# Reading a binder's interface with superoxide dismutase, one substitution at a time

The target is a bacterial copper-zinc superoxide dismutase, Superoxide dismutase [Cu-Zn].

Target sequence: MKLTLITFSLILFAGCAEQNNMNHQTEAENADFYELVTVLHPTMGSQAEGVVRFYQTDEGIRVVAEISQLEPNSAHGFHIHEFGDCTAPDGTSAGGHFDPHDQPHAGPEDDERHVGDMGNLVADENGIADIDYVDPVLSFTGEDSILGRGVIVHAGEDDLESQPTGDAGARLACGVIGVAQSE

Starting binder sequence: DDDDEDEEERKIILKILKIQLKITKKYIKKVRKIIKDLRKRKAPGKDQKAAWKMFYALWGIAWKIKKLIKEQ

Predicted complex (target, then binder):
């Protein structure tokens, strides 16, 4: 009865408690280093560009991104890579997917995935892709910290299965994840 | 004693959560299949984005359930 009430309350209040506690938790977490950002710059031969922001929340890291100048109506692999190094014109300096636990490439929903496996962005008819979701695997601290890593938007769709990259193809945009100003 | 009653309650909660997780994972797989079908048909981008939004929403629910199971 005691555990049932607590568990039932957590499940039922997932929506309601989120509203009531979110404002309080958000204020406390915005006092310091709770937001990261990357500006995505086109690689050679690409015009893709955008911004990705990462917000610490109680449920995980909220990922908010908008990328433009993509092929209309197309899906693009969207990953965090090991190195925050966009010096190579084709984005290869960022290395492979950020994978500190030696896991297989997978979809973001899979129990075993690269830390950097964020799935796909989907461009609309205007070549604009956006996403706003909470990722429970990403972290700002520890071995899973994404700070200082690279973000890559790929030319092709991540099939969420092929090793080691989901067969996502060339790198269209690259950016380094840094600390955002919290004001 | 109280330990035995708490353990029985915990087992019931875990069973319910595992059922909920199984159902949620089943819908995630259905949505992944819908995404593949929409891509093959070259459906409008807004339809593909909607399907991906559903995928991320269901995954968020599954993750919350996994967290609750871990806390038992």
């Amino acid at each position: 009865m005691k555990l049932t009430l607590i568990t039932f309350s957590l499940i039922l209040f997932a929506g309601c408690a989120e509203q009531n506690n979110m404002n309080h938790q958000t204020e406390a977490e915005n006092a310091d280093f709770y937001e990261l950002v990357t500006v995505l710059h086109p690689t050679m031969g690409s015009q893709a560009e955008g911004v990705v922001r990462f917000y610490q929340t109680d449920e995980g890291i909220r990922v908010v991104a908008e990328i433009s100048q993509l092929e209309p109506n197309s899906a693009h692999g969207f990953h965090i890579h090991e190195f925050g190094d966009c010096t190579a014109p084709d984005g290869t300096s960022a290395g492979g997917h950020f994978d500190p636990h030696d896991q297989p490439h997978a979809g973001p929903e899979d129990d075993e995935r690269h830390v950097g496996d964020m799935g796909n962005l989907v461009a609309d008819e205007n070549g604009i892709a956006d996403i706003d979701y909470v990722d429970p695997v990403l972290s700002f601290t520890g071995e899973d910290s994404i700070l200082g890593r690279g973000v890559i938007v790929h030319a092709g769709e991540d099939d969420l299965e092929s090793q080691p990259t989901g067969d996502a193809g060339a790198r269209l945009a690259c950016g380094v994840i840094g600390v955002a100003q919290s004001e | 004693d109280d330990d035995d009653e708490d353990e029985e309650e915990r087992k019931i909660i875990l069973k319910i959560l595992k059922i909920q997780l199984k159902i949620t994972k089943k819908y995630i797989k259905k949505v992944r299949k819908i995404i593949k079908d929409l891509r093959k048909r070259k459906a409008p981008g807004k339809d593909q984005k909607a399907a991906w939004k559903m995928f991320y929403a269901l995954w968020g629910i599954a993750w919350k359930i996994k967290k609750l199971i871990k806390e038992q």

Everything below, structures and outcomes alike, is computed from a model's scoring of the interface, and nothing has been measured.

## The binder's helices against the target's P108–E109 loop

The first step makes the substitution F to N at position 55, in the binder's second helix. The parent sequence, meaning the best design so far, uses F55 to pack against P108 and E109 in a target loop. Under F to N, the interface with the target is predicted to become weaker, so F55 stays. The model no longer settles on a confident pose, so no new contacts can be read. A likely reason is that the small polar side chain of N cannot replace the aromatic surface of F beside a proline.

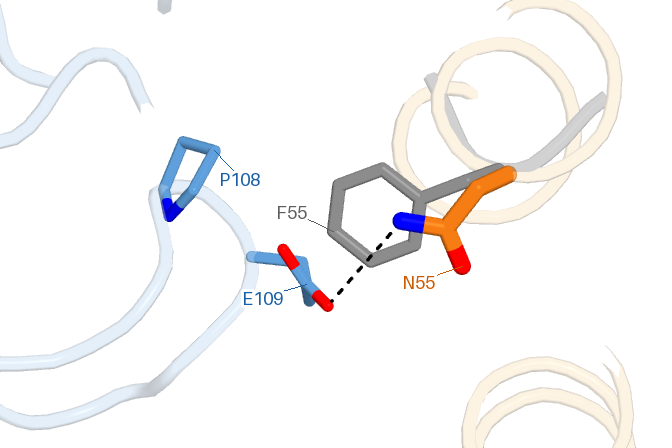
F to N at position 55, with the old side chain in gray, the new one in orange and the target's P108 and E109 in blue. The close-ups each come from a single predicted structure, whose polar contacts are dashed; the discussion ignores those that don't recur across predictions.

The next step turns to the first helix, with R to H at position 32. In the parent sequence, R32 forms a salt bridge with the target's E109 and packs on E109 and L160. Comment attached to this substitution: it is expected to hurt binding, and R32 is kept. Again the modelled pose is too uncertain to show what H32 touches. H is shorter than R and mostly uncharged at neutral pH, so it probably makes a poorer partner for an acidic residue.

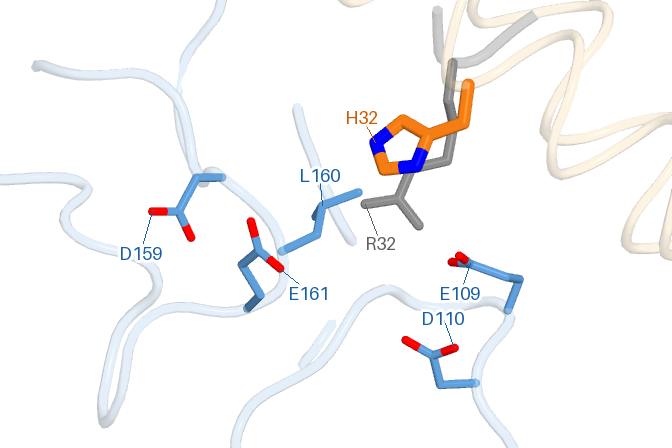
R to H at position 32, near the target's E109, D110, D159, L160 and E161.

W to R at position 59 comes next, one helical turn beyond F55. W59 lies across a broad patch of the target, packing on P108, E109, Y133, D135 and P136. As far as binding the target goes, W to R is predicted to be strongly detrimental, and the parent sequence is unchanged. R59 has no trustworthy pose. The acidic residues nearby might have been expected to welcome a positive charge, but any such attraction evidently does not rescue the model's prediction. The contacts do not explain more than that.

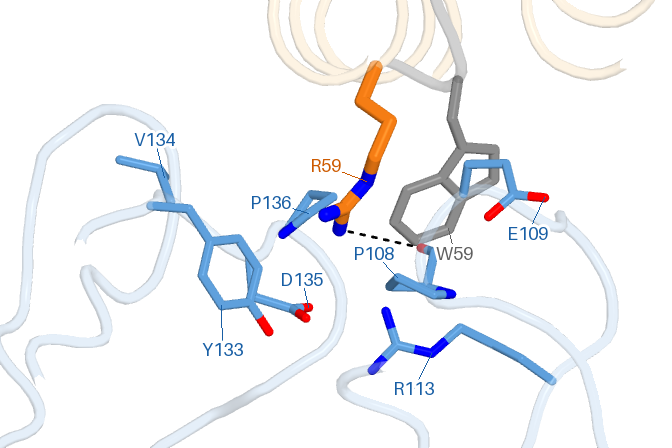
W to R at position 59, with the target's P108, E109, R113, Y133, V134, D135 and P136.

The same position then receives the opposite charge, W to E, replacing the same broad packing by W59. Under W to E, the interface with the target is predicted to become much weaker, and W59 remains. Here too the model gives no confident placement. Repulsion from the target's E109 and D135 may contribute. Since R fares badly as well, the sign of the charge is unlikely to be the whole story: a charged side chain of either kind seems ill suited here.

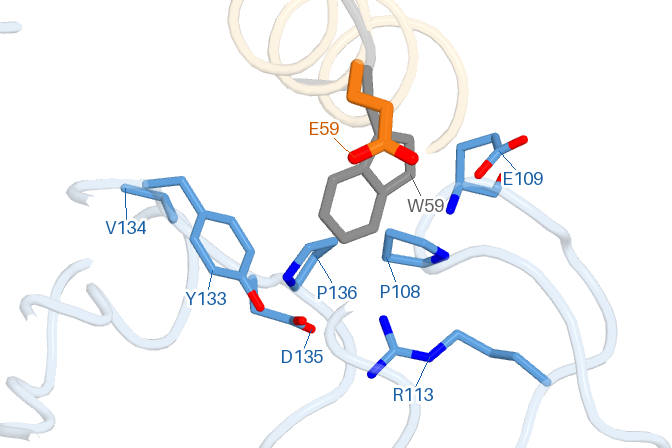
W to E at position 59, the variant laid onto the earlier design's pose, with the target's P108, E109, R113, Y133, V134, D135 and P136.

Back at position 55, this step substitutes F to Y. F55 still packs on the target's P108 and E109. Comment attached to F to Y: it is predicted to help binding, and Y55 enters the parent sequence. Y55 keeps the packing on both target residues, and its side chain adds a hydrogen bond to the backbone of E109. Elsewhere, the binder's I28 now packs on E109 too. The likely advantage is that Y retains the aromatic ring while adding a polar hydroxyl group.

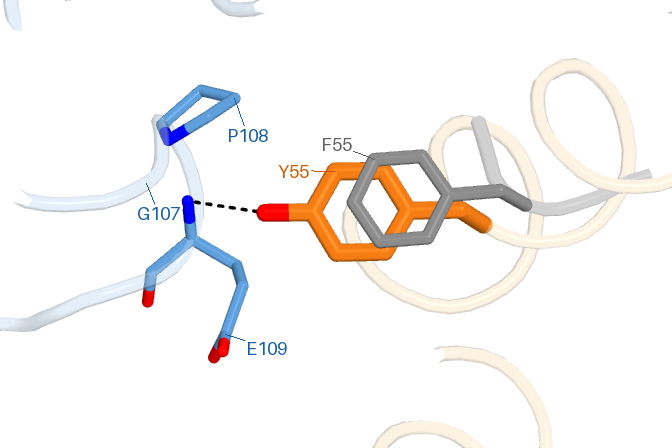
F to Y at position 55, beside the target's G107, P108 and E109.

## The middle and far end of the second helix

At position 60, in the second helix, the substitution is G to L. G60 has no steady contact with the target. As far as binding goes, G to L is predicted to be beneficial, and L60 joins Y55 in the parent sequence. L60 packs on the target's V134, while the neighboring W59 gains contact with V137. The binder's K67 loses a hydrogen bond to the backbone of D58. A plausible reading is that a hydrophobic side chain finds a matching hydrophobic partner where glycine offered none.

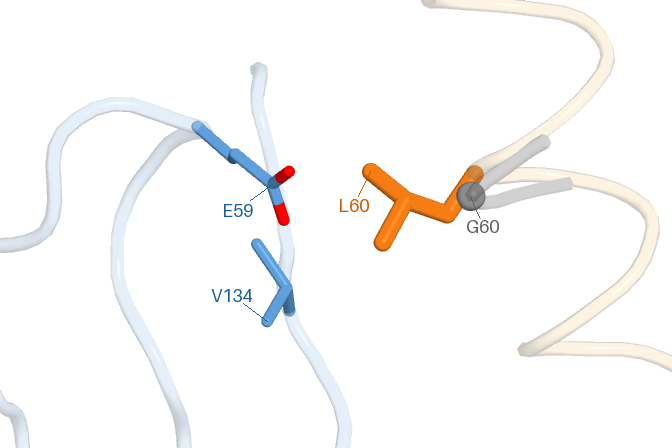
G to L at position 60, near the target's E59 and V134.

Earlier in the same helix, W to T is tried at position 52. W52 packs on the target's N120, V122 and L160. Under W to T, the interface is predicted to become neither clearly stronger nor clearly weaker, so W52 is retained. T52 makes only slight contact with N120 and V122. The pose shifts, however, bringing L60 against the target's P136 and W63 against V137. These gains may offset what the smaller side chain gives up.

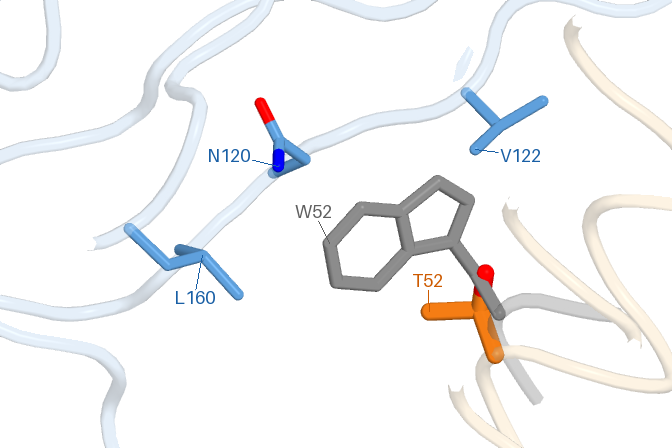
W to T at position 52, with the target's N120, V122 and L160.

The next step is I to M at position 61, beside L60. I61 makes no steady contact with the target. Comment attached to I to M: it is not expected to matter for binding, and I61 stays. M61 makes no steady contact either. L60 picks up packing on the target's P136, but the overall prediction hardly moves. Exchanging one hydrophobic side chain for another away from the contacts would be expected to have little effect.

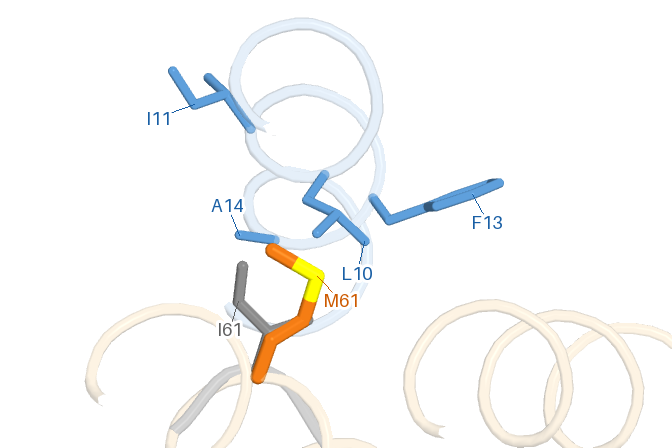
I to M at position 61, the old binder laid onto the new pose, with the target's L10, I11, F13 and A14.

Position 56 now takes Y to D. Y56 sits at the heart of the second helix's contacts: it packs on the target's P108, I131 and Y133, and its side chain hydrogen-bonds to the backbone of M118. As far as binding goes, Y to D is predicted to be severely detrimental, and Y56 is kept. No confident pose emerges for D56. The substitution removes an aromatic ring and puts a negative charge near hydrophobic target residues, a poor exchange on chemical grounds.

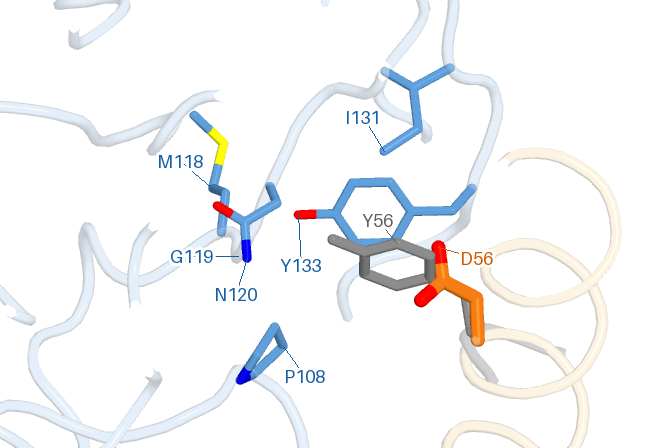
Y to D at position 56, the variant laid onto the earlier design's pose, with the target's P108, M118, G119, N120, I131 and Y133.

At position 64, further along the helix, the substitution is K to E. K64 packs on the target's E59 and forms a salt bridge with it. Under K to E, the interface is predicted to become much weaker, so the parent sequence keeps K64. E64 places a negative charge close to the negative charge of E59, and W59 loses its packing on the target's V137. Replacing attraction with repulsion is the likely problem.

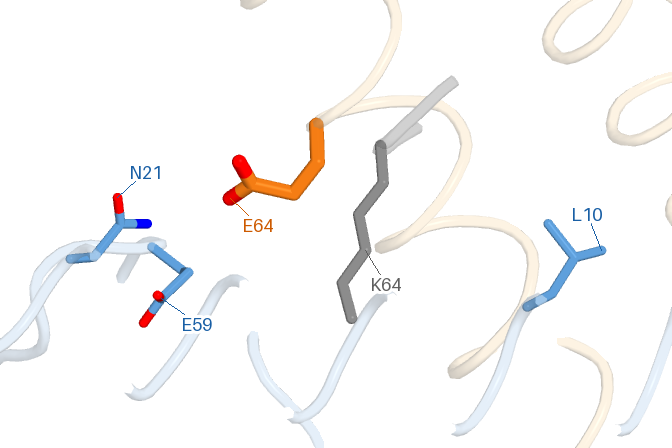
K to E at position 64, with the target's L10, N21 and E59.

K to A at the same position separates losing the positive charge from adding a negative one. The starting contacts are the same: packing and a salt bridge with the target's E59. Comment attached to K to A: it is predicted to hurt binding badly, and K64 stays in place. A64 has no steady target contact, and W59 again loses V137. Repulsion is therefore not needed for a large predicted loss; giving up K64's own interaction may be enough.

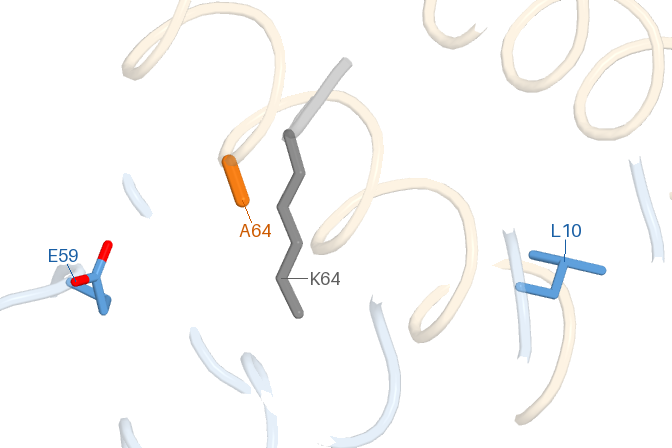
K to A at position 64, with the target's L10 and E59.

Position 56 is then changed from Y to I. Y56 still provides its packing on the target's P108, I131 and Y133 and its side-chain hydrogen bond to the backbone of M118. As far as binding goes, Y to I is predicted to be highly detrimental, and Y56 remains. The model offers no confident pose for I56. I is hydrophobic, but it has neither an aromatic ring nor a hydroxyl group, so grease alone does not seem to meet this position's needs.

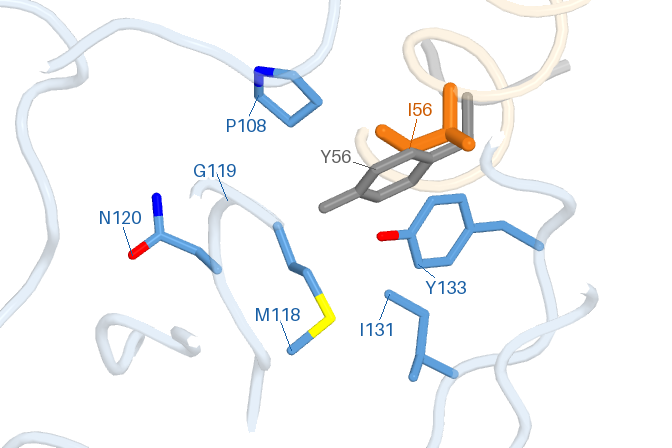
Y to I at position 56, the variant laid onto the earlier design's pose, with the target's P108, M118, G119, N120, I131 and Y133.

## The second helix and the loop leading into it

Position 59 now takes W to S. In the parent sequence, which carries Y55 and L60, W59 packs on the target's P108, E109, Y133, D135, P136 and V137. Under W to S, the interface is predicted to become much stronger, and S59 is carried forward. The side chain of S59 hydrogen-bonds to the backbone of E109 and packs on that residue. The pose also shifts: Q48's side chain gains a hydrogen bond to the backbone of N73, Y55 reaches L160 and L60 reaches P136, while R32 loses its packing on E109 and Q48 its packing on V122. A small, uncharged polar residue may simply fit better here, though the model cannot divide the credit between S59's contact and the shift.

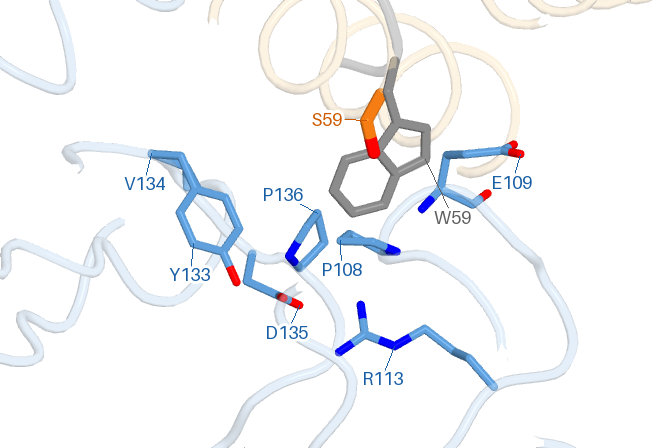
W to S at position 59, with the target's P108, E109, R113, Y133, V134, D135 and P136.

At the start of the second helix, the substitution is G to Q at position 45. G45 uses its backbone to hydrogen-bond to the target's N73. Comment attached to G to Q: it is expected to hurt binding, and G45 is retained. Q45 packs on D124 instead, and the pose shifts. K25 gains a salt bridge with D111, but Q48 loses its bond to N73, K49 its packing on V122 and Y55 its packing on L160. The bulkier side chain probably disturbs a close approach that glycine allows.

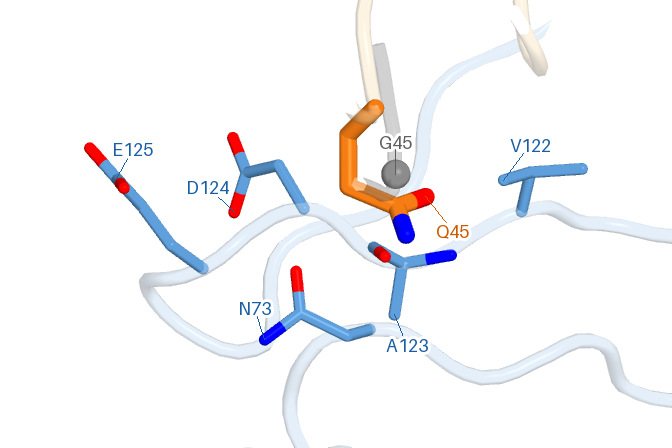
G to Q at position 45, with the target's N73, V122, A123, D124 and E125.

In the loop just before this helix, A to R is tried at position 43. A43 only grazes the target's N73. As far as binding goes, A to R is predicted to be roughly neutral, and A43 stays. R43 has no steady contact with the target. Its added charge appears to find no partner, which fits the small effect.

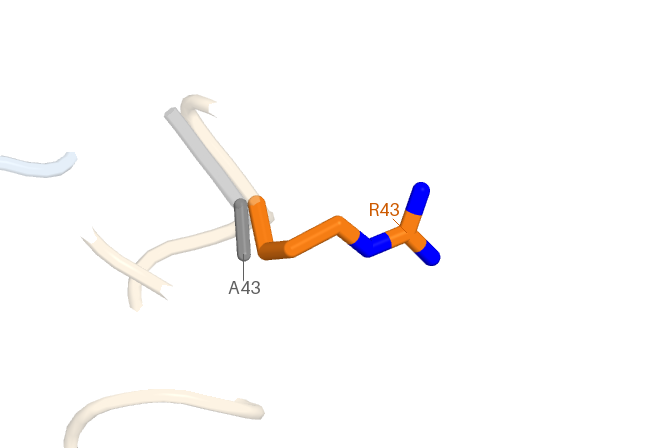
A to R at position 43, where no target residue is close enough to be drawn.

The next substitution is L to Q at position 60. L60 now packs on the target's V134 and P136. Under L to Q, the interface is predicted to become weaker, so L60 stays. Q60 keeps only a faint contact with V134, and K64 loses its packing on E59. A polar side chain is probably a poor match for this hydrophobic spot.

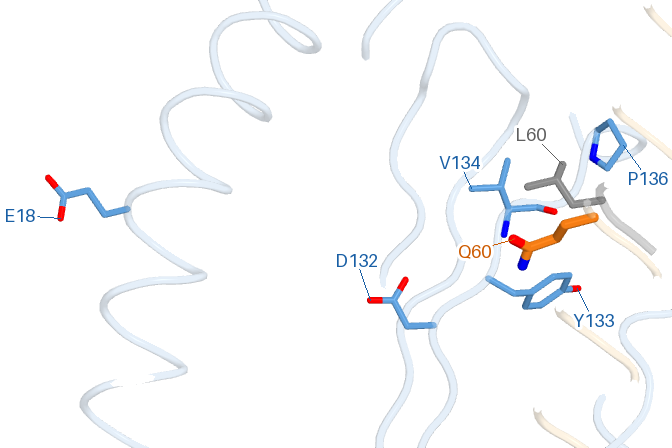
L to Q at position 60, with the target's E18, D132, Y133, V134 and P136.

At position 49, in the second helix, K is changed to Q. K49 packs on the target's V122 and forms a salt bridge with D130. Comment attached to K to Q: it does not seem to matter for predicted binding, and K49 is kept. Q49 still packs on V122, and its side chain hydrogen-bonds to the backbone of V122 and I128. Q48 gains packing on V122, while Y55 loses L160. New hydrogen bonds may compensate for the lost salt bridge.

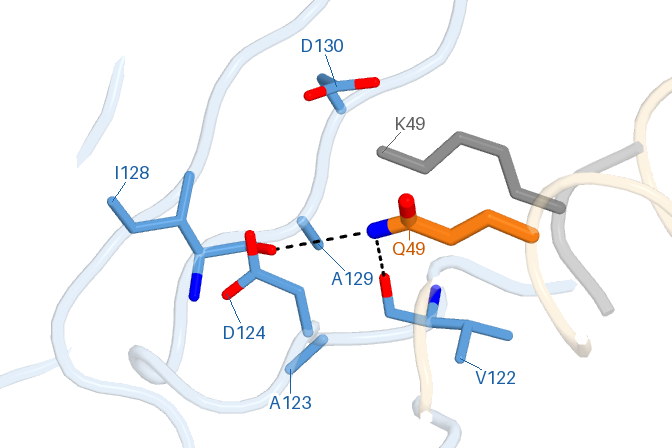
K to Q at position 49, with the target's V122, A123, D124, I128, A129 and D130.

The best design overall is therefore the starting binder with Y55, S59 and L60, and its interface is predicted to be much stronger than the original.

Best binder sequence: DDDDEDEEERKIILKILKIQLKITKKYIKKVRKIIKDLRKRKAPGKDQKAAWKMYYALSLIAWKIKKLIKEQ

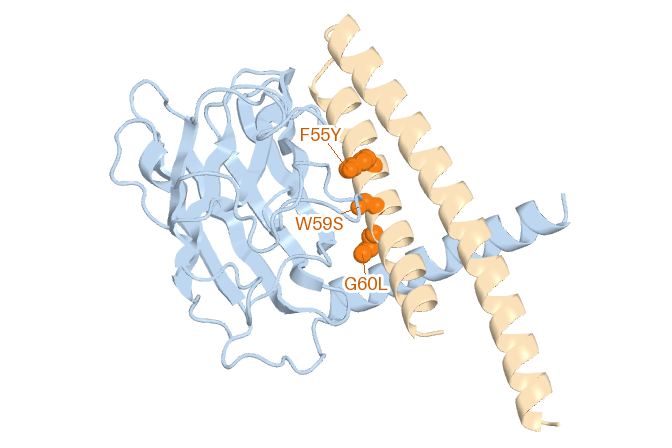
The whole complex, with the target in pale blue, the binder in pale orange and the side chains that differ from the start as orange spheres.

## What this target wants from a binder

The predictions favor a second helix that combines aromatic, hydrophobic and small polar side chains. Position 56 wants Y, since neither a charged nor a purely hydrophobic replacement serves. Position 55 favors an aromatic residue, with Y ahead of F beside P108 and E109. Position 60 favors hydrophobic L near V134 and P136. At position 59, S is favored and charge is best avoided, although R and E were tried before Y55 and L60 were present.

The target's acidic residues reward well-placed positive charge: K64 opposite E59 is the clearest case, and R32 is favored over H. G45 is best left small, where its backbone can meet N73. Positions 43, 49, 52 and 61 tolerate the changes tried, so a visible contact, even one as broad as W52's, does not guarantee a large predicted contribution.